Researcher: The target is Stage V sporulation protein S: METLRVSGKSRPNAVAGAIAALLRTQGEVEVQAIGPAAVNQAVKAIAIARGYIVPDQLDLQTQPAFVKLDLEEEERTAVRFTIASYKTQ

The starting binder is a nanobody, numbered sequentially along its chain: QLQLQESGPGLVKPSETLSLTCTVSGGSVISYRYLWGWIRQPPGKGLEWIGHILAGEFTKYNPSLENRVTISVDTSKNQFSLKLSSVTAADTAVYYCARALFLKGGPVAVQVRGQGTLVTVSS

Predicted complex (target, then binder):
């Protein structure tokens, strides 16, 4: 499963395009976000991705969870969004 | 028809940064469903994947190079680039830019490759 780490500077439309591409080809993707700005961008991107996959007759579901990441000698708490697509017709 | 053209200096001094640009024509680098990447072929050796970028942001690099590699996209110029820092003679190779995509099931396949450009690392 591919993992996309989103930052507070990430563009939601670009992240949404990446989510849609991975859902079309792999059916699943994980998004990780550290801090409130990154979480905001991740949620926006997931919402936009739903629109991008409508022509493919897909929608998505996601489960957010807390995860601890080891980054540069420091443990950080992040939100992980596990995302899966399903056929709508 | 999509075309990719590498450009940059053919000679780079040891310890300096190798910098290449790939110009995309007949298509758009902002097509975020594609992977934009770099591969290289050292003299007398096989092809080596360097890395790629998805959606102008999500990079994946060859673990053997990841500490020295940066790949980025310039949407205003319809280009993407490679920077490889702290080069040595081992980095002498023909460098190719490429467009790739995920296949169903997860493998990555190169669709289009540039002509390649020789970069020599020498004093």
């Amino acid at each position: 499963m591919e993992t996309l780490r989103v930052s507070g500077k990430s563009r939601p439309n670009a992240v949404a395009g990446a989510i849609a591409a991975l859902l079309r080809t792999q059916g699943e993707v994980e998004v990780q976000a550290i801090g409130p700005a990154a979480v905001n961008q991740a949620v926006k991107a997931i919402a936009i991705a739903r629109g991008y996959i409508v022509p493919d007759q897909l929608d998505l579901q996601t489960q957010p969870a807390f995860v601890k990441l080891d980054l540069e000698e420091e443990e950080r708490t992040a939100v992980r969004f596990t995302i899966a697509s399903y056929k709508t017709q | 028809q999509l075309q990719l053209q590498e450009s940059g200096p053919g000679l780079v001094k040891p310890s300096e940064t190798l910098s290449l640009t790939c110009t995309v024509s007949g298509g758009s680098v902002i097509s975020y469903r594609y992977l934009w990447g770099w591969i290289r072929q050292p003299p007398g050796k096989g092809l080596e994947w360097i890395g790629h970028i998805l959606a102008g942001e999500f990079t994946k690099y060859n673990p053997s190079l990841e500490n020295r590699v940066t790949i980025s996209v310039d949407t205003s110029k319809n280009q993407f680039s490679l920077k490889l820092s702290s080069v040595t003679a081992a980095d002498t190779a023909v460098y190719y830019c490429a467009r790739a995509l995920f296949l169903k099931g997860g493998p990555v396949a190169v669709q289009v490759r540039g002509q390649g450009t020789l970069v020599t690392v020498s004093s």

Modeller: All structures and outcomes here come from comparing computed predictions, not from measurements.

Researcher: The first step is L54I, in the binder's CDR2. If this variant were built, would it bind better than the starting design?

Modeller: Probably not; it is predicted to fall far short. Binder L54 rests against A18 on a target helix, and with isoleucine no reliable binding pose emerges. Isoleucine branches closer to the backbone, so shape may matter here as well as hydrophobicity.

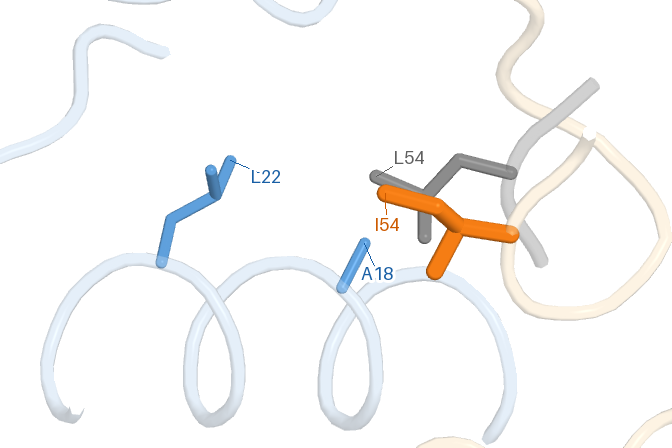
L54I near target A18 and L22, with the old side chain gray, the new one orange and target residues blue. Throughout, dashed lines are the polar contacts of just the one model drawn; the text follows the consensus of the predictions, so the two can differ.

Researcher: In which direction do R33K in CDR1 and E57Q in CDR2 shift affinity?

Modeller: Downward; predicted affinity drops. Binder R33 only grazes target A21 and R24, while E57 lies against target loop residue S10 and hydrogen-bonds to it. The variant cannot be placed with confidence. Neutral glutamine may accept that bond less well, but the two mutations cannot be separated.

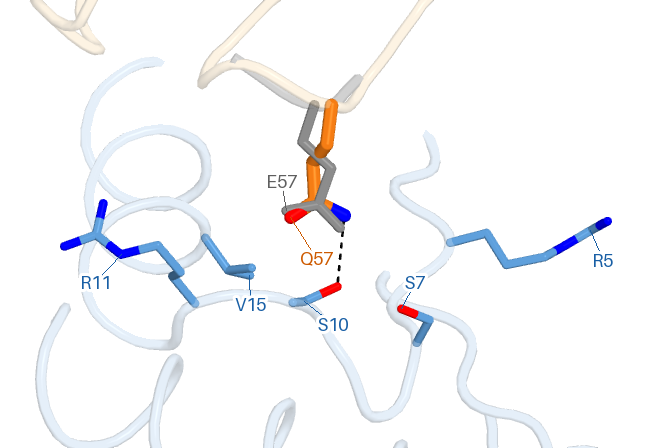
E57Q beside target S7, S10 and R11.

Researcher: How do E57Y and K60Y, both in CDR2, change binding?

Modeller: They erode predicted binding severely. Binder E57 bonds to target S10, and K60 forms a salt bridge with target E2. Bulky, uncharged tyrosines probably suit these polar contacts poorly, and the variant has no convincing pose.

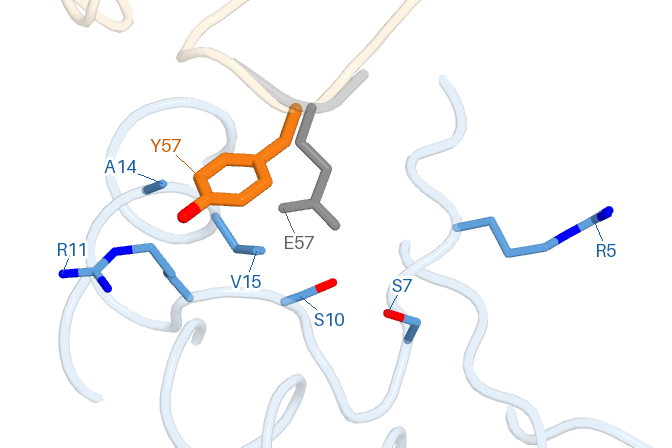
E57Y laid onto the earlier design's pose, near target S7, S10 and R11.

Researcher: Are the CDR2 mutations L54Y and F58L predicted to strengthen or weaken binding?

Modeller: To weaken it greatly. Binder L54 and F58 both meet target A18, and F58 also covers L4 on a target strand and V15 on the helix. Tyrosine may crowd this hydrophobic patch while leucine underfills it, though there is no dependable new pose to check.

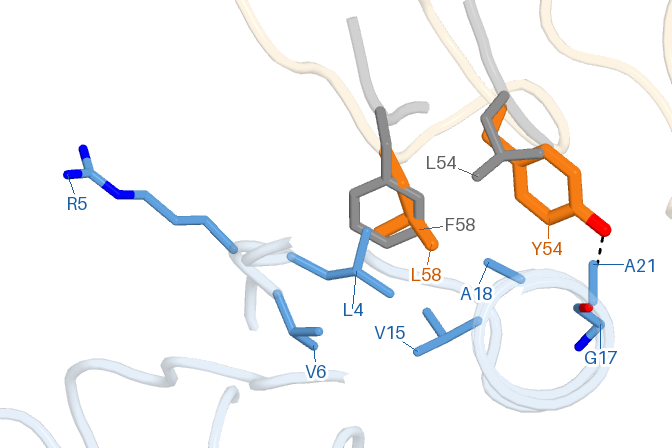
L54Y and F58L with target L4, V15, A18 and A21.

Researcher: Would a variant with F58H and, in CDR3, K104L beat the best design so far?

Modeller: Probably not; it is expected to bind far worse, and its placement is uncertain. Binder K104 merely brushes target T25, so I suspect the more polar histidine, a poor match for the target L4, V15 and A18 that F58 covers.

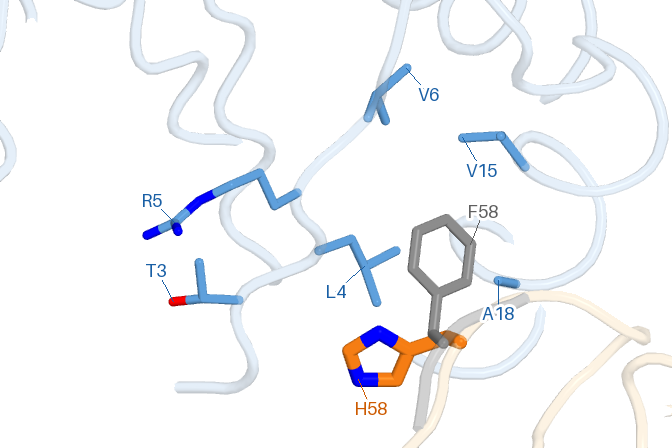
F58H overlaid on the earlier design's pose, with target L4, V15 and A18.

Researcher: Which way does I30E, in CDR1, move affinity?

Modeller: Upward; predicted affinity rises. Binder I30 has no lasting contact with the target, whereas E30 forms a salt bridge with target loop residue R11. That pairing of opposite charges probably explains the gain. I30E is carried forward.

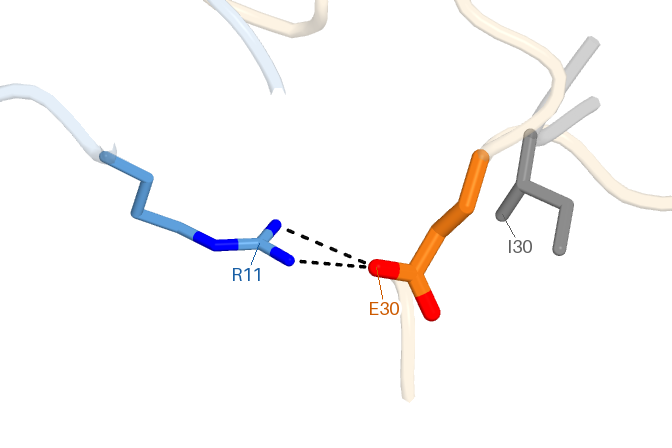
I30E beside target R11.

Researcher: What do E30I and Y32S, both in CDR1, do to that design's binding?

Modeller: They sharply reduce predicted binding. Back as isoleucine, binder residue 30 loses the salt bridge and hardly reaches target R11. Binder Y32 hydrogen-bonds to R11 and lies against target A14 and G17, while serine keeps only G17, bonding to its backbone. Releasing R11 from both positions is the likely cost.

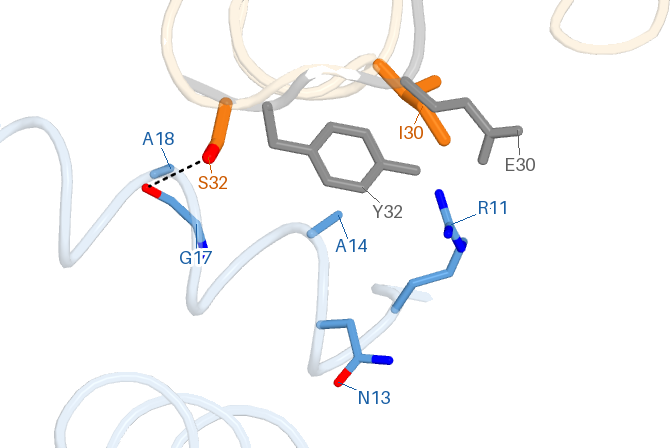
E30I and Y32S with target R11, A14 and G17.

Researcher: Should R33L with F58K strengthen or weaken binding?

Modeller: The prediction is much weaker binding, with no trustworthy pose. Leucine removes the positive charge that binder R33 holds near target R24, which might help in itself. But lysine puts a charge where F58 meets the target's hydrophobic L4, V15 and A18, plausibly outweighing any relief.

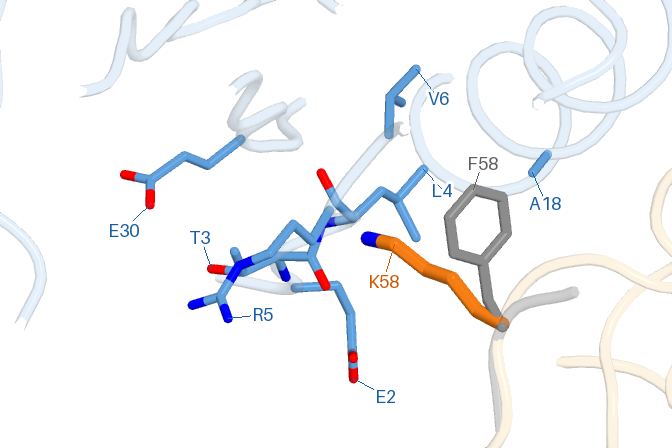
F58K laid onto the earlier design's pose, near target L4, R5 and A18.

Researcher: If built, would a K60W and K104Y variant outdo the best design so far?

Modeller: Probably not; its modelled binding is far poorer. Tryptophan cannot reproduce binder K60's salt bridge with target E2, whereas K104 has only a glancing contact with target T25 to lose. No clear pose emerges, so blaming position 60 is an inference.

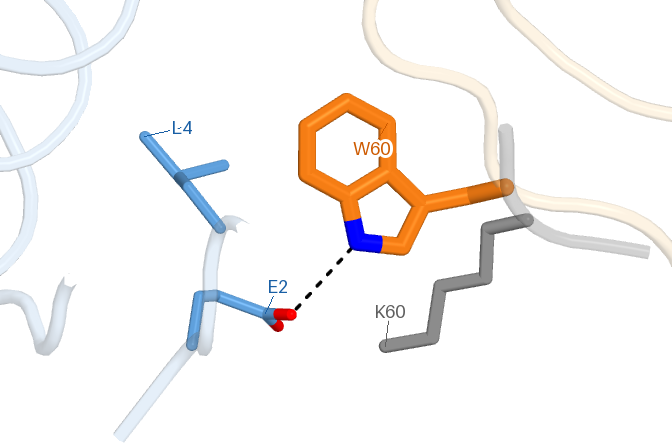
K60W beside target E2 and L4.

Researcher: Where does affinity go with Y32S and R33E together?

Modeller: Up, according to the prediction. Binder S32 keeps target G17 but gives up tyrosine's contacts with R11 and A14. Binder R33 sits near the similarly charged target R24, while E33 just skims target A21. Relief of that repulsion may outweigh the lost contacts, although no new salt bridge appears. Both mutations are carried forward.

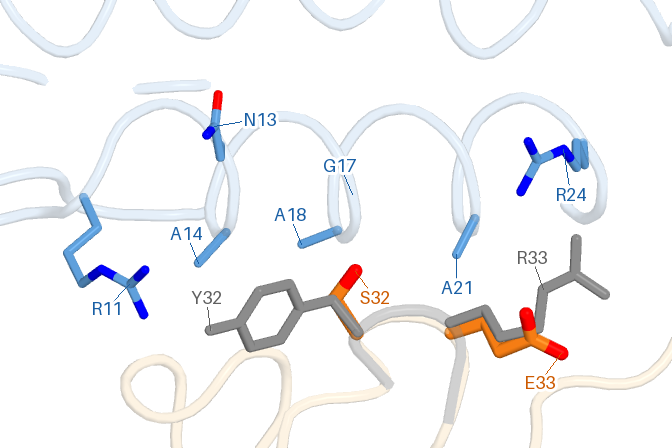
Y32S and R33E with target R11, G17, A21 and R24.

Researcher: How is binding affected by S32Y together with Q111D in CDR3?

Modeller: They boost predicted binding. Where serine meets only target G17, binder Y32 also lies along N13 and A14 and hydrogen-bonds to R11. Binder residue 111 makes no stable target contact in either form, and F58 loses its packing against target V6 and A18. Tyrosine's longer reach is the likelier explanation, but an indirect effect of D111 is possible. Both are kept.

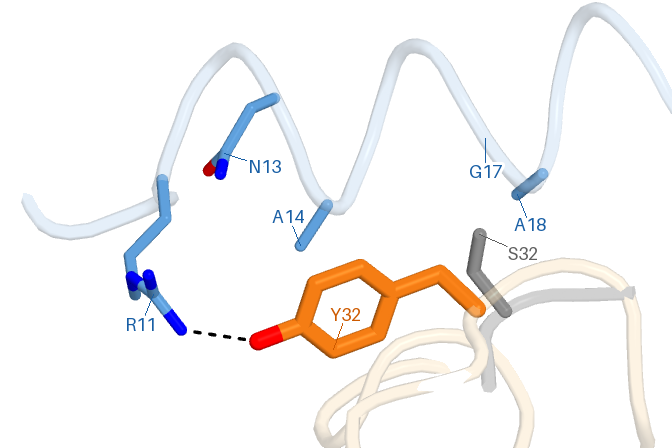
S32Y with target R11, N13, A14 and G17.

Researcher: Do E33V and F58M strengthen or weaken binding?

Modeller: They are predicted to weaken it greatly, leaving the pose unresolved. Binder E33 lightly touches target G17, A21 and R24, and F58 now rests on target L4, R5 and V15. Flexible methionine may be a poor substitute for a flat ring, and valine removes a negative charge near R24.

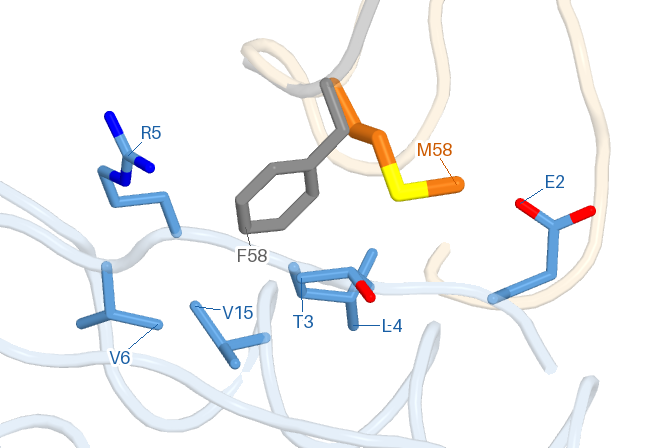
F58M overlaid on the earlier design's pose, with target L4, R5 and V15.

Researcher: Would Y32G with G106D, in CDR3, bind better than the best design so far?

Modeller: Probably not; it is predicted to fall short. Binder G32 trades tyrosine's contacts for a backbone hydrogen bond with target A18. Binder G106 grazes target T25 and Q26, but D106 holds no steady contact. Binder K104 settles against T25, while G105 loses its backbone bond to that residue. The new contacts apparently do not repay the losses.

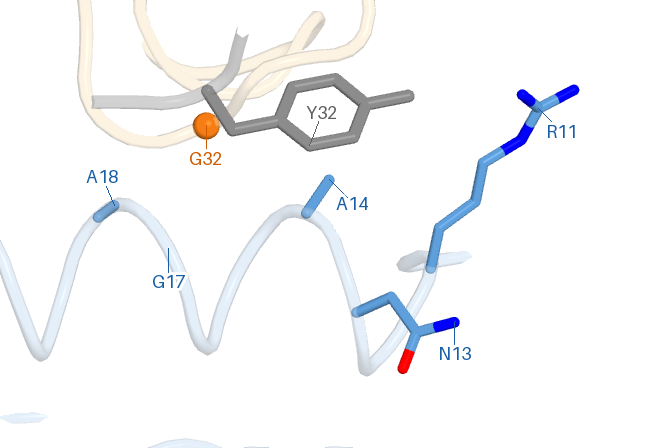
Y32G near target R11, A14, G17 and A18.

Researcher: In which direction do Y32D and the CDR3 mutation L103Q push affinity?

Modeller: Downward; computed affinity falls. Binder D32 retains target A14 and G17 but loses N13 and the bond to R11. Binder L103 hardly meets target T25, whereas Q103 makes a hydrogen bond to target Q26 involving the backbone. Binder F58 gains target V6, but G105 again loses its bond to T25. Either mutated loop could account for the drop.

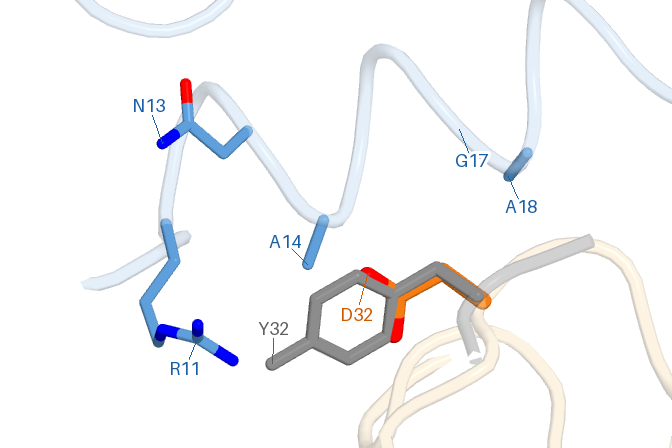
Y32D with target R11, N13, A14 and G17.

Researcher: What happens to binding with F58I and G106N?

Modeller: Predicted binding erodes badly, and no credible pose remains. Isoleucine is hydrophobic but may not span target L4, R5 and V15 as the ring does. Binder G106 only skirts target T25 and Q26, yet replacing glycine could restrict the loop's shape.

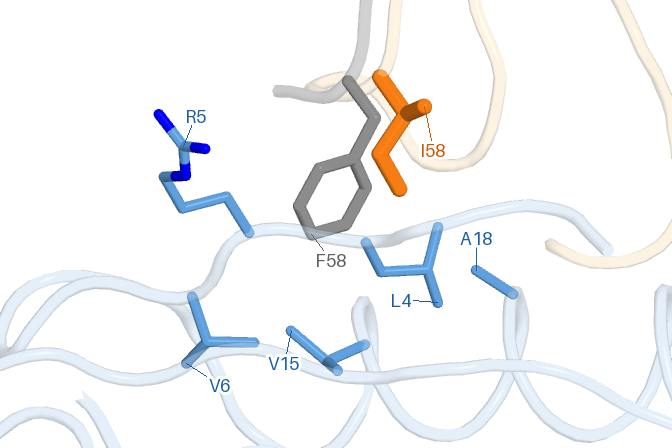
F58I near target L4, R5 and V15.

Researcher: Is F58M paired with K104H expected to strengthen or weaken binding?

Modeller: It is expected to weaken it by a wide margin, again without a reliable pose. Binder K104 makes only faint contact with target R24 and T25. Since methionine fares poorly with a different partner too, losing F58's ring against target L4, R5 and V15 is the likelier cause.

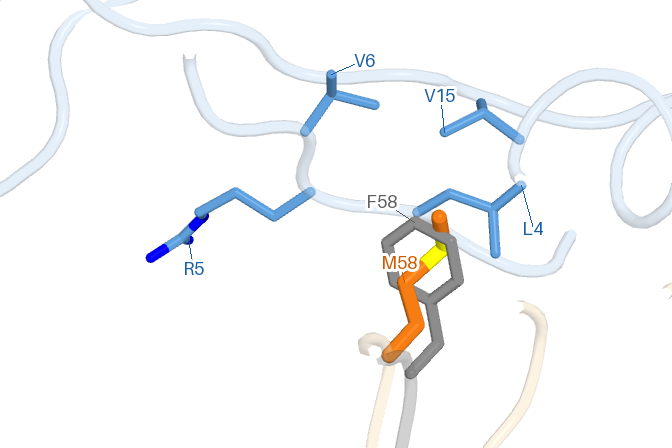
F58M with target L4, R5, V6 and V15.

Researcher: Would a variant with Y32S and, in CDR3, F102M beat the best design so far?

Modeller: Probably not; the prediction puts it far behind. Binder S32 keeps only target G17. Binder M102 retains phenylalanine's contacts with target L22 and T25 and adds Q26, while F58 regains target A18. Losing tyrosine's contacts probably hurts and methionine may fit less snugly, but the contacts alone do not explain so large a drop.

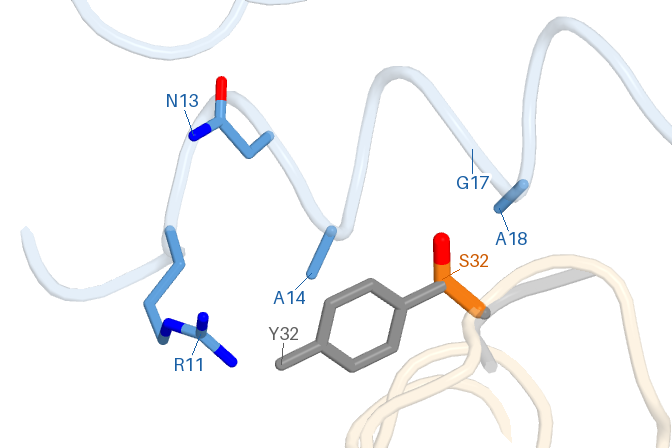
Y32S near target R11, N13, A14 and G17.

Researcher: Which design is best overall?

Modeller: The one carrying I30E, R33E and Q111D, predicted to bind far better than the start, with a confidently modelled interface: QLQLQESGPGLVKPSETLSLTCTVSGGSVESYEYLWGWIRQPPGKGLEWIGHILAGEFTKYNPSLENRVTISVDTSKNQFSLKLSSVTAADTAVYYCARALFLKGGPVAVDVRGQGTLVTVSS

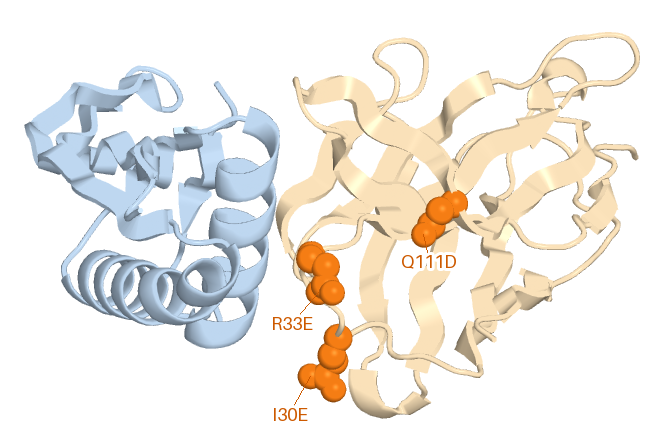
The whole final complex, with the target pale blue, the binder pale orange and side chains that differ from the start as orange spheres.

Researcher: What does this target want from a binder?

Modeller: The predictions favor hydrophobic packing along its helix and strand, supported by matching charges. On the binder, that means leucine at 54 against target A18, alanine at 55 against A14, and phenylalanines at 58, over L4, R5 and V15, and at 102, over L22 and T25. Tyrosine at 32 both lines the helix and bonds to target R11.

Glutamate at binder position 30, paired with R11, has the clearest support because it is changed alone. The favored design also keeps binder E57 bonded to target S10, K60 paired with target E2, and G105's backbone bonded to target T25. Glutamate appears preferable to arginine at 33, near target R24, while D111 has no evident role.

The predictions argue against isoleucine at 54. On the less direct evidence of paired mutations, they also discourage replacing F58, even with another hydrophobic side chain, removing the charges at 57 and 60, and making CDR3 changes that disturb G105's bond. Shrinking Y32 generally looks unfavorable too, accompanying a gain only when combined with R33E.